# Mutating a minibinder against Head Tail Connector Protein

Target, Head Tail Connector Protein: MAYVDLQLAKRHLNVEQEFTDDDEYISGLIEAAEVVVSKDICVELDTLVEEGGKDIPAPLRQCILLMVGQFYANREPVAFAQTSEVPLSYSHLVALYRNYAG

Starting binder: SMSYAERYAEFREEFSEDLEELLEEALEDIENMPDENLDAFLDLHEQALKELLRLGARRYGLGGDIEEFEEEIDDFIEALREAIAAKKARN

Predicted complex (target, then binder):
């Protein structure tokens, strides 16, 4: 279950909602980006939300959307996207978010 | 056990140190990132820093006395904007 909404991702990617040809691919990139961010911060995303909720912190959501944008622009295969590293400042922002929220 | 003034000073120092370190990293990320991603990168940092300020102010029990922190965020974002403009000019 993805924490970043497909409709939101399509808006970020400047893809019309009625254009569904890339929906499965974009959904795969979202999941890949969530895996990459989760591995980078060593925290499961479900521990950052209320039980049953999907409201991850906004900085994390934006980081995921930026990663998806990069993957989509480069037409990265989902499997290769999952092995990507998060940019330095993104990782640091996530760590600060954990500290400040704690 | 800490007074309001002490909590303010502690958070002020922590926030300033964190932003200083983030800026170094963000400037490096700008150089390693495609130009078409730079506007969204700037937006991410602005939104993230505003949220961090909200959380930190809450954690330290600070009311609406955050103007100096907001000014530091503005300075951070202006530094990124200048670096982005300089990078795009080199293309």
């Amino acid at each position: 279950m993805a924490y970043v909404d497909l409709q939101l991702a399509k808006r970020h990617l400047n893809v019309e909602q009625e254009f569904t040809d890339d929906d499965e691919y974009i959904s795969g990139l979202i999941e890949a980006a969530e895996v990459v961010v989760s591995k980078d911060i060593c925290v499961e995303l479900d521990t950052l939300v209320e039980e049953g909720g999907k409201d991850i912190p906004a900085p994390l959501r934006q980081c995921i959307l930026l990663m998806v944008g990069q993957f989509y622009a480069n037409r990265e295969p989902v499997a290769f996207a999952q092995t990507s590293e998060v940019p330095l400042s993104y990782s640091h922002l996530v760590a600060l978010y954990r500290n400040y929220a704690g | 056990s800490m007074s309001y003034a002490e909590r303010y000073a502690e958070f002020r120092e922590e926030f300033s140190e964190d932003l200083e370190e983030l800026l170094e990293e963000a400037l490096e990320d700008i150089e390693n990132m495609p130009d078409e991603n730079l506007d969204a990168f700037l937006d991410l940092h602005e939104q993230a820093l505003k949220e961090l300020l909200r959380l930190g102010a809450r954690r330290y029990g600070l009311g609406g006395d955050i103007e100096e922190f907001e000014e530091e965020i503005d300075d951070f974002i202006e530094a990124l904007r200048e670096a982005i403009a300089a990078k795009k000019a080199r293309n």

All structures and binding outcomes here are computed, not measured.

## Trial 1: D18V, D29M, N37H, R59N

Binder D18, D29 and R59 hydrogen-bond to target Y100, L88/S89 and N99 respectively; N37 touches target Q70. Would these mutations leave binding unaffected?

Prediction: No, binding drops sharply, and no reliable complex emerges. Lost hydrogen bonds may contribute, since valine and methionine cannot replace aspartate's polar tip.

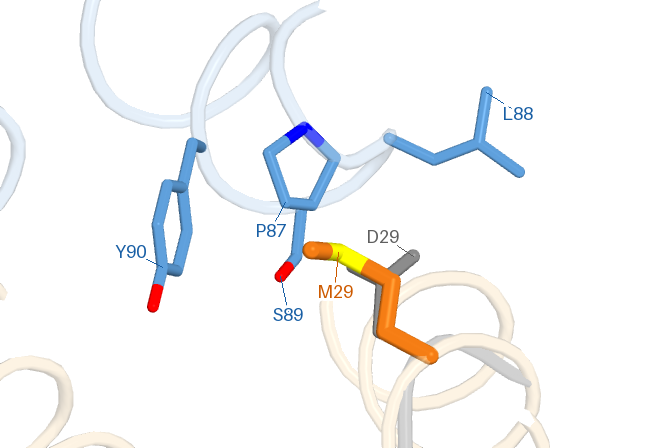
D29M overlaid on the earlier pose near target P87, L88 and S89 (old side chain gray, new orange, target blue). Dashes in these pictures mark polar contacts in a single prediction; the text follows the consensus of the predictions, so the two can differ.

## Trial 2: E14A, F41Y, Q47E, L52R

Binder E14 and Q47 hydrogen-bond to target N99 and Q62; F41 meets target Y90, and L52 target L96, Y97 and Y100. Which way does binding move, if at all?

Prediction: Steeply downward, with no dependable placement. Charged arginine may suit leucine's hydrophobic surroundings poorly.

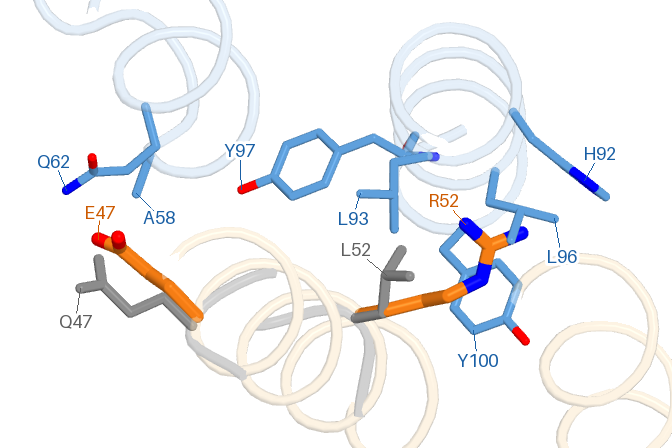
L52R and Q47E overlaid near target Q62, L96 and Y97.

## Trial 3: E14A, L22A, L52R, G56A

Binder E14 bonds to target N99, L22 meets target S89, H92 and L93, and binder L52 and, faintly, G56 touch target Y100. Is this set deleterious?

Prediction: Yes, severely, leaving the pose uncertain. L52R and E14A recur, but shrinking L22 could also cost packing.

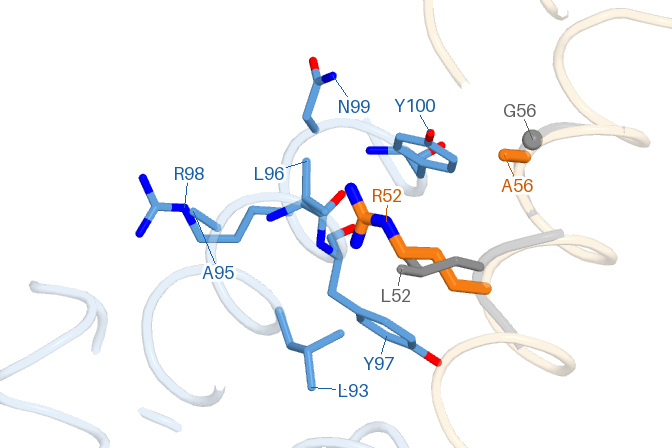
L52R and G56A overlaid near target L96, Y97 and Y100.

## Trial 4: E14Y, L22Q, E25D, R59W

Binder E14 and R59 hydrogen-bond to target N99, and E25 to target H92, which binder L22 also touches. Would binding stay the same?

Prediction: No, it falls greatly, without a credible complex. Bulky rings and a shorter acid may disrupt those bonds.

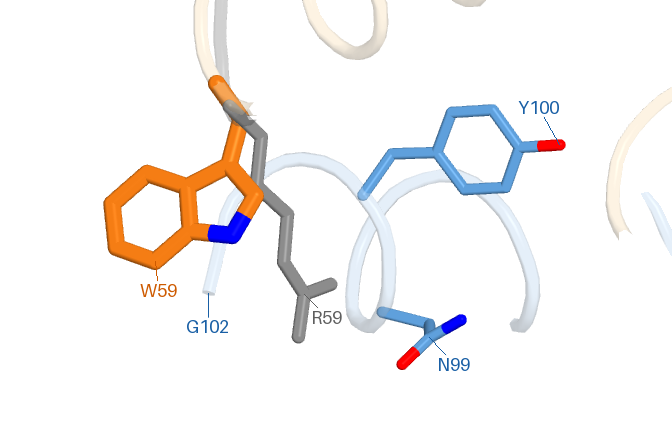
R59W overlaid near target N99 and Y100.

## Trial 5: D18H, N37H, F41Y, Q47L

Binder D18 and Q47 hydrogen-bond to target Y100 and Q62; N37 and F41 touch target Q70 and Y90. In which direction, if any, does binding shift?

Prediction: Upward, and this becomes the working design. Binder H18, H37 and Y41 hydrogen-bond to target H92, the L13 backbone and S89 respectively, while L47 only grazes target A58. Binder P34, E36 and A40 reach target A73, N14 and H12, as L44 and H45 leave target Y90. Rings that both pack and hydrogen-bond plausibly help, though no mutation can be credited individually.

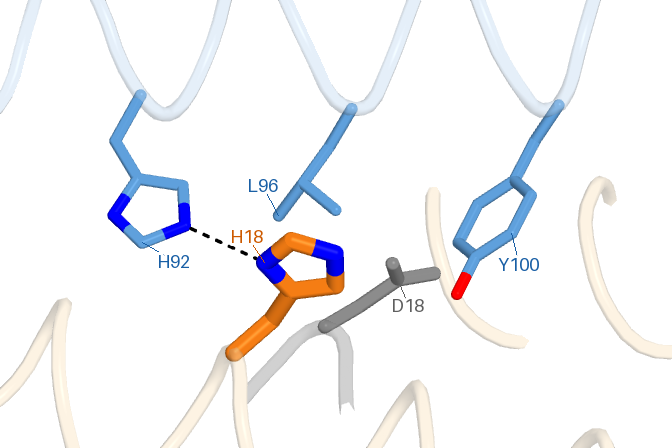
D18H beside target H92, L96 and Y100.

## Trial 6: E14S, L22Y, H37V, L44F

Binder E14 and H37 hydrogen-bond to target N99 and L13; L22 meets target L93, and L44 target H12, Q62 and L65. Are these mutations harmful?

Prediction: Yes, binding weakens. Binder S14 bonds to target Y100, Y22 keeps leucine's partners, and F44 meets target L8 and L65. Hydrogen bonds vanish between binder position 37 and target L13, and binder H18 and target H92, possibly explaining the decline.

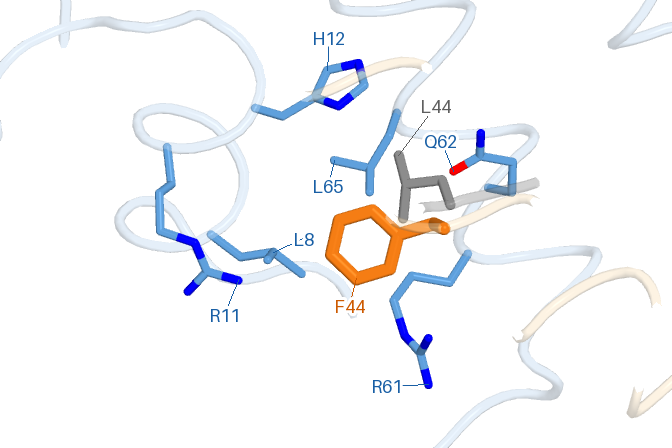
L44F among target L8, H12, Q62 and L65.

## Trial 7: E36N, Y41E, L44F, E51A

Binder E36, Y41, L44 and E51 touch target N14, L66, L65 and P59 respectively. Is binding indifferent to these mutations?

Prediction: No, it drops steeply, and the placement is unreliable. Y41E may put charge against hydrophobic target L66.

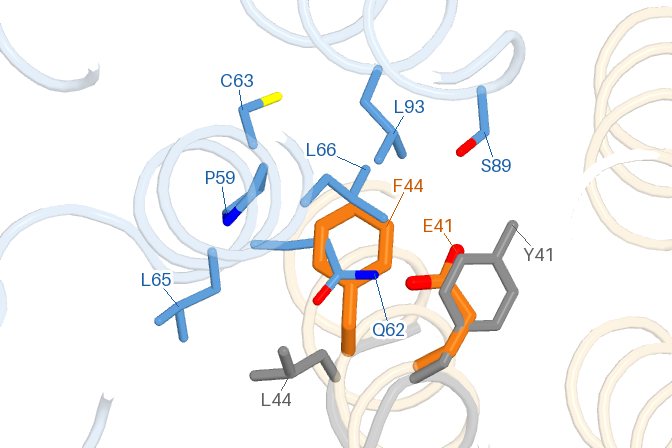
L44F and Y41E overlaid near target L65, L66 and S89.

## Trial 8: F11I, E28W, L52V, L55Y

Binder F11, L52 and L55 cover the target's L96/Y97/Y100 patch; E28 touches target L88. Does binding rise, fall or hold?

Prediction: It falls heavily, with no trustworthy pose. The replacements facing the patch remain largely hydrophobic, suggesting that shape matters too.

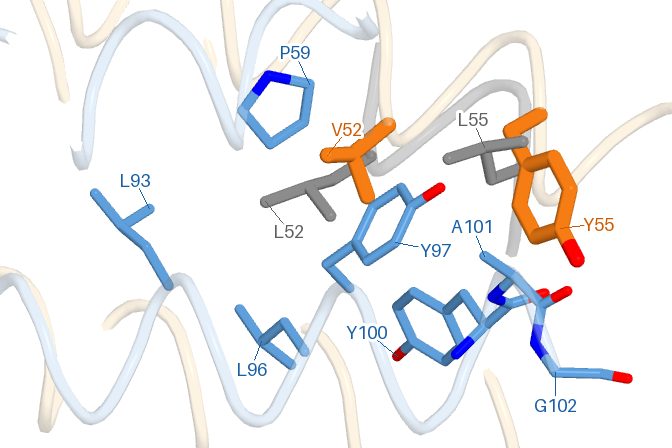
L52V and L55Y overlaid near target L96, Y97 and Y100.

## Trial 9: H18L, E28L, A40Q, E51W

Binder H18 hydrogen-bonds to target H92; E28, A40 and E51 touch target L88, H12 and P59. Is this combination deleterious?

Prediction: Yes, strongly, and the complex is uncertain. Leucine cannot keep histidine's bond, and larger residues at 40 and 51 may crowd the interface.

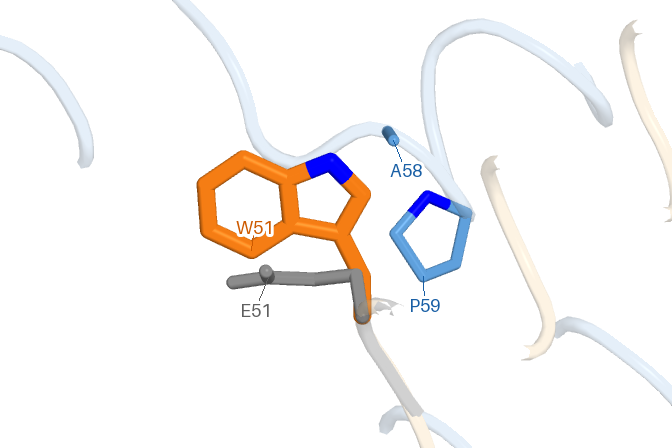
E51W overlaid near target A58 and P59.

## Trial 10: H37K, H45T, E51H, L52R

Binder H37 and H45 hydrogen-bond to target L13 and Q62; E51 and L52 adjoin target P59. Would binding be unaffected?

Prediction: No, it drops sharply, with no convincing arrangement. Positive charges beside nonpolar target residues are a possible cause.

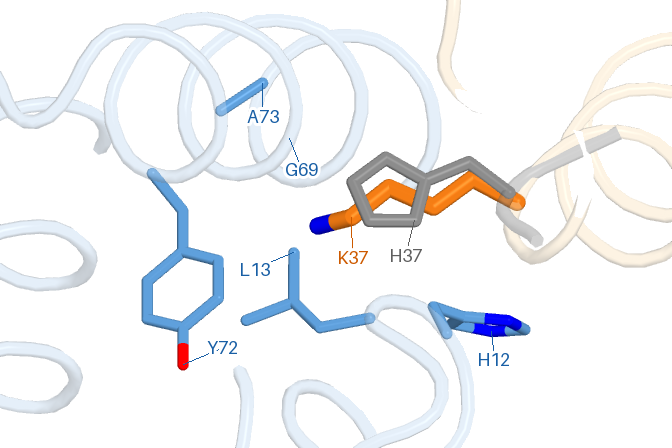
H37K overlaid near target L13 and G69.

## Trial 11: E25Y

Binder E25 lies against target L88 and hydrogen-bonds to target H92. Which way, if any, does E25Y move binding?

Prediction: Downward. Tyrosine touches target L88, S89 and H92 but loses the hydrogen bond, which apparently outweighs the added packing.

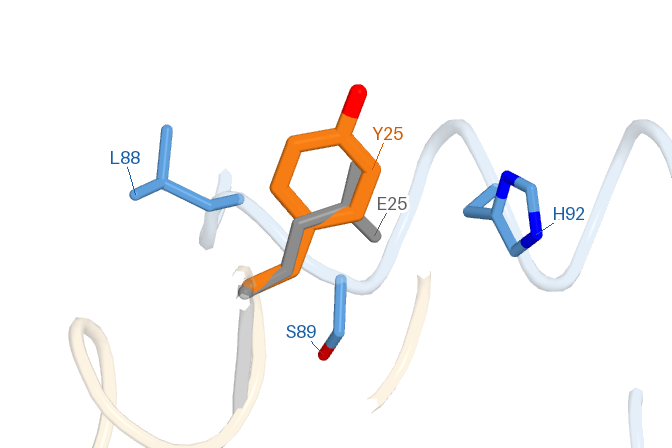
E25Y beside target L88, S89 and H92.

## Trial 12: E36Y, A40Y, H45N, E51D

Binder E36, A40 and E51 touch target N14, H12 and P59; H45 hydrogen-bonds to target Q62. Do these mutations hurt binding?

Prediction: Yes, greatly, and no dependable pose remains. Tyrosine may not fit the space alanine occupies.

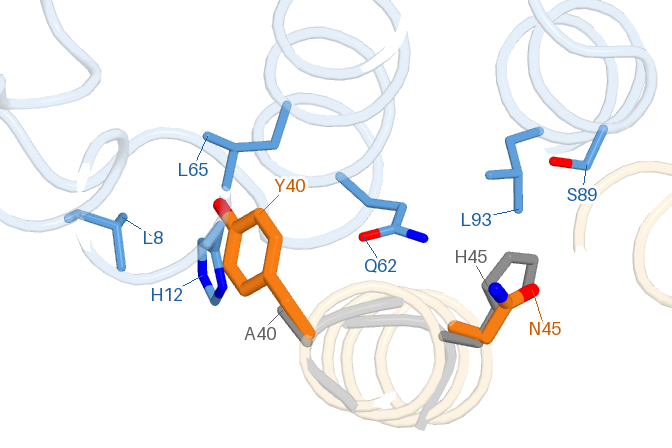
H45N and A40Y overlaid near target H12 and Q62.

## Trial 13: L55F

Binder L55, on the second helix, rests against target Y97 and Y100. Would L55F leave binding unchanged?

Prediction: No, it plunges, and the binder cannot be placed reliably. A larger, rigid ring probably fits poorly against these tyrosines, consistent with the L55Y-containing variant.

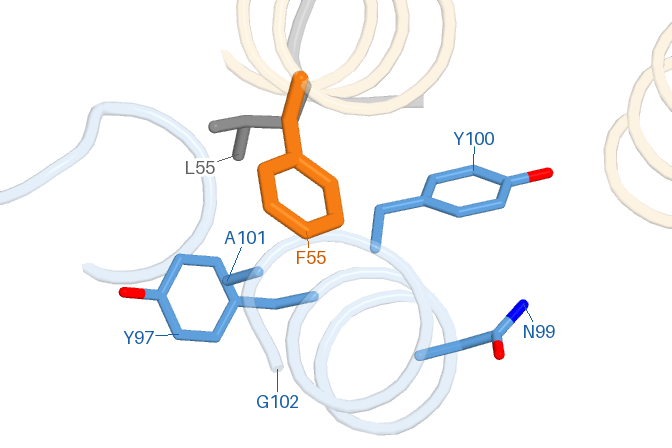
L55F overlaid near target Y97 and Y100.

## Trial 14: L44Q

Binder L44, on the second helix, contacts target H12, Q62 and L65. What direction, if any, does binding take with L44Q?

Prediction: Sharply downward. Glutamine retains only target Q62; binder H37 loses target G69, and binder H45 its bond to target Q62. A polar amide seems to replace leucine poorly, unsettling its neighbors.

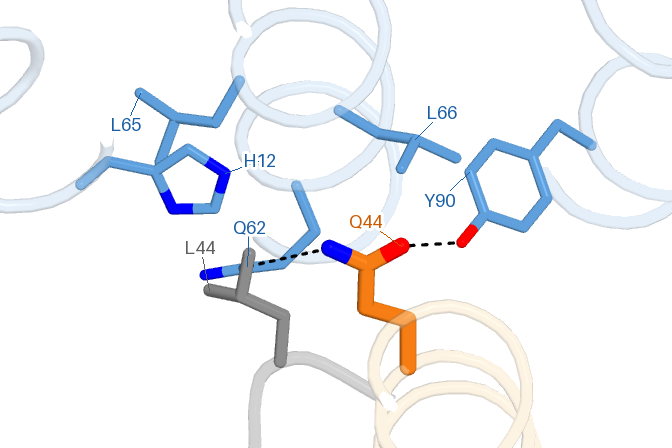
L44Q among target H12, Q62 and L65.

## Trial 15: H45L

Binder H45, on the second helix, hydrogen-bonds to target Q62. Is H45L deleterious?

Prediction: No, it is highly advantageous and joins the working design. Leucine sits against target Q62 without the bond, while binder E14 and L44 lose contact with target Y100 and H12. These contacts do not explain the gain; perhaps leucine is easier to bury than polar histidine.

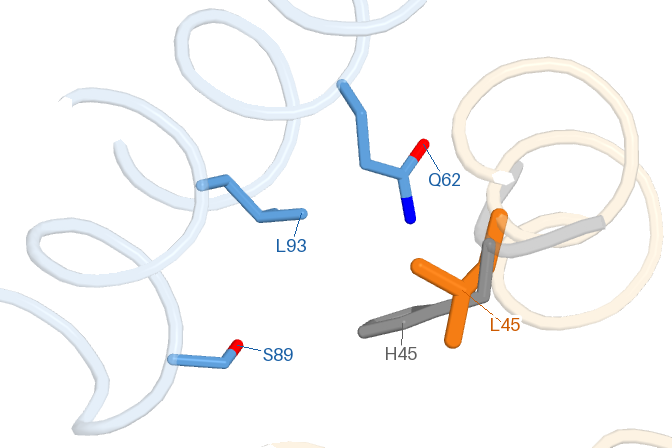
H45L beside target Q62, S89 and L93.

## Trial 16: H18I, D29M, L55W, G56E

Binder H18 and D29 hydrogen-bond to target H92 and L88/S89; L55 and, marginally, G56 touch target Y100. Would binding hold steady?

Prediction: No, it drops greatly, leaving no credible pose. Another ring at 55 and lost polar side chains at 18 and 29 are all suspects.

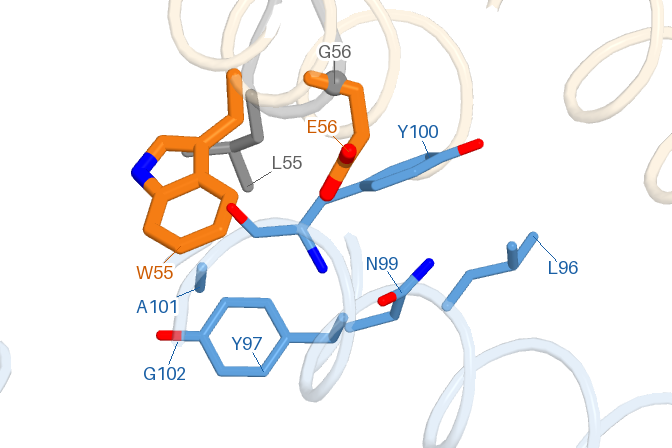
L55W and G56E overlaid near target Y97 and Y100.

## Trial 17: E14A, H18D, L22A, E51H

Binder E14 and H18 hydrogen-bond to target N99 and H92; L22 and E51 touch target L93 and P59. Does binding go up, down or neither?

Prediction: Far down, with the complex uncertain. The alanines likely strip bonding and packing from the first helix.

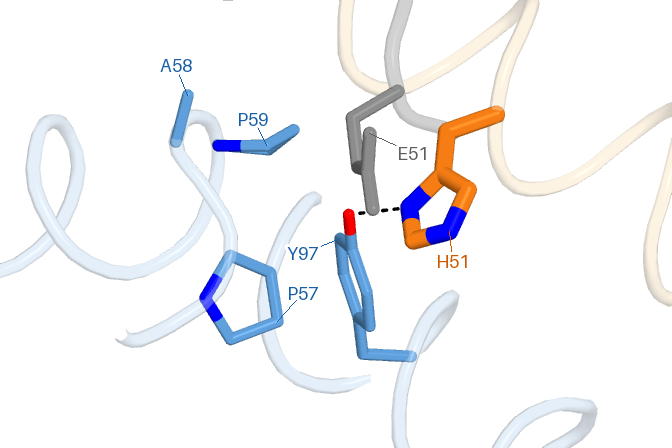
E51H near target P59 and Y97.

## What the predictions favor

The best design carries D18H, N37H, F41Y, H45L and Q47L. It is predicted to bind far better than the start, with a confidently modelled interface.

Final binder: SMSYAERYAEFREEFSEHLEELLEEALEDIENMPDEHLDAYLDLLELALKELLRLGARRYGLGGDIEEFEEEIDDFIEALREAIAAKKARN

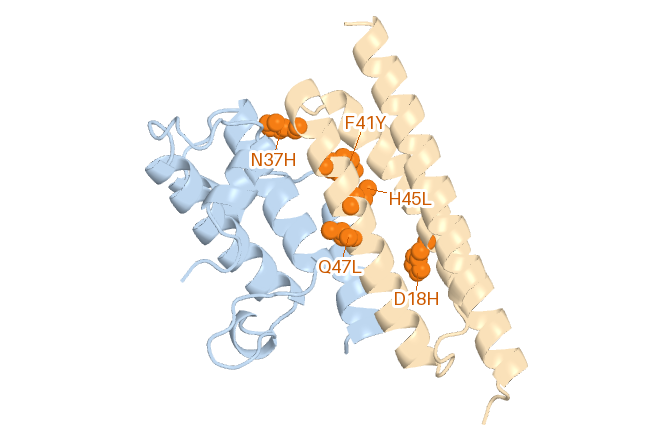
The final complex, target pale blue and binder pale orange, with mutated side chains as orange spheres.

On the binder's first helix, the predictions favor hydrogen-bonding side chains: E14 for target N99, H18 and E25 for target H92, and D29 for target L88 and S89. Alongside them, hydrophobic F11 and F15 meet target Y100, and L22 meets target L93.

On the second helix, they favor polar rings at 37 and 41, against target L13 and L66, and retain small A40 by target H12 and R59 bonded to target N99. Leucine is preferred at 45, against target Q62, and at 52 and 55, on the target's L96/Y97/Y100 patch. It is also preferred at 44, though the final contacts do not show why.

Single mutations argue against tyrosine at binder position 25, glutamine at 44 and phenylalanine at 55. Arginine at 52, bulk at 40 and replacing L22, D29 or E51 also look unfavorable, but that evidence comes only from combined mutations.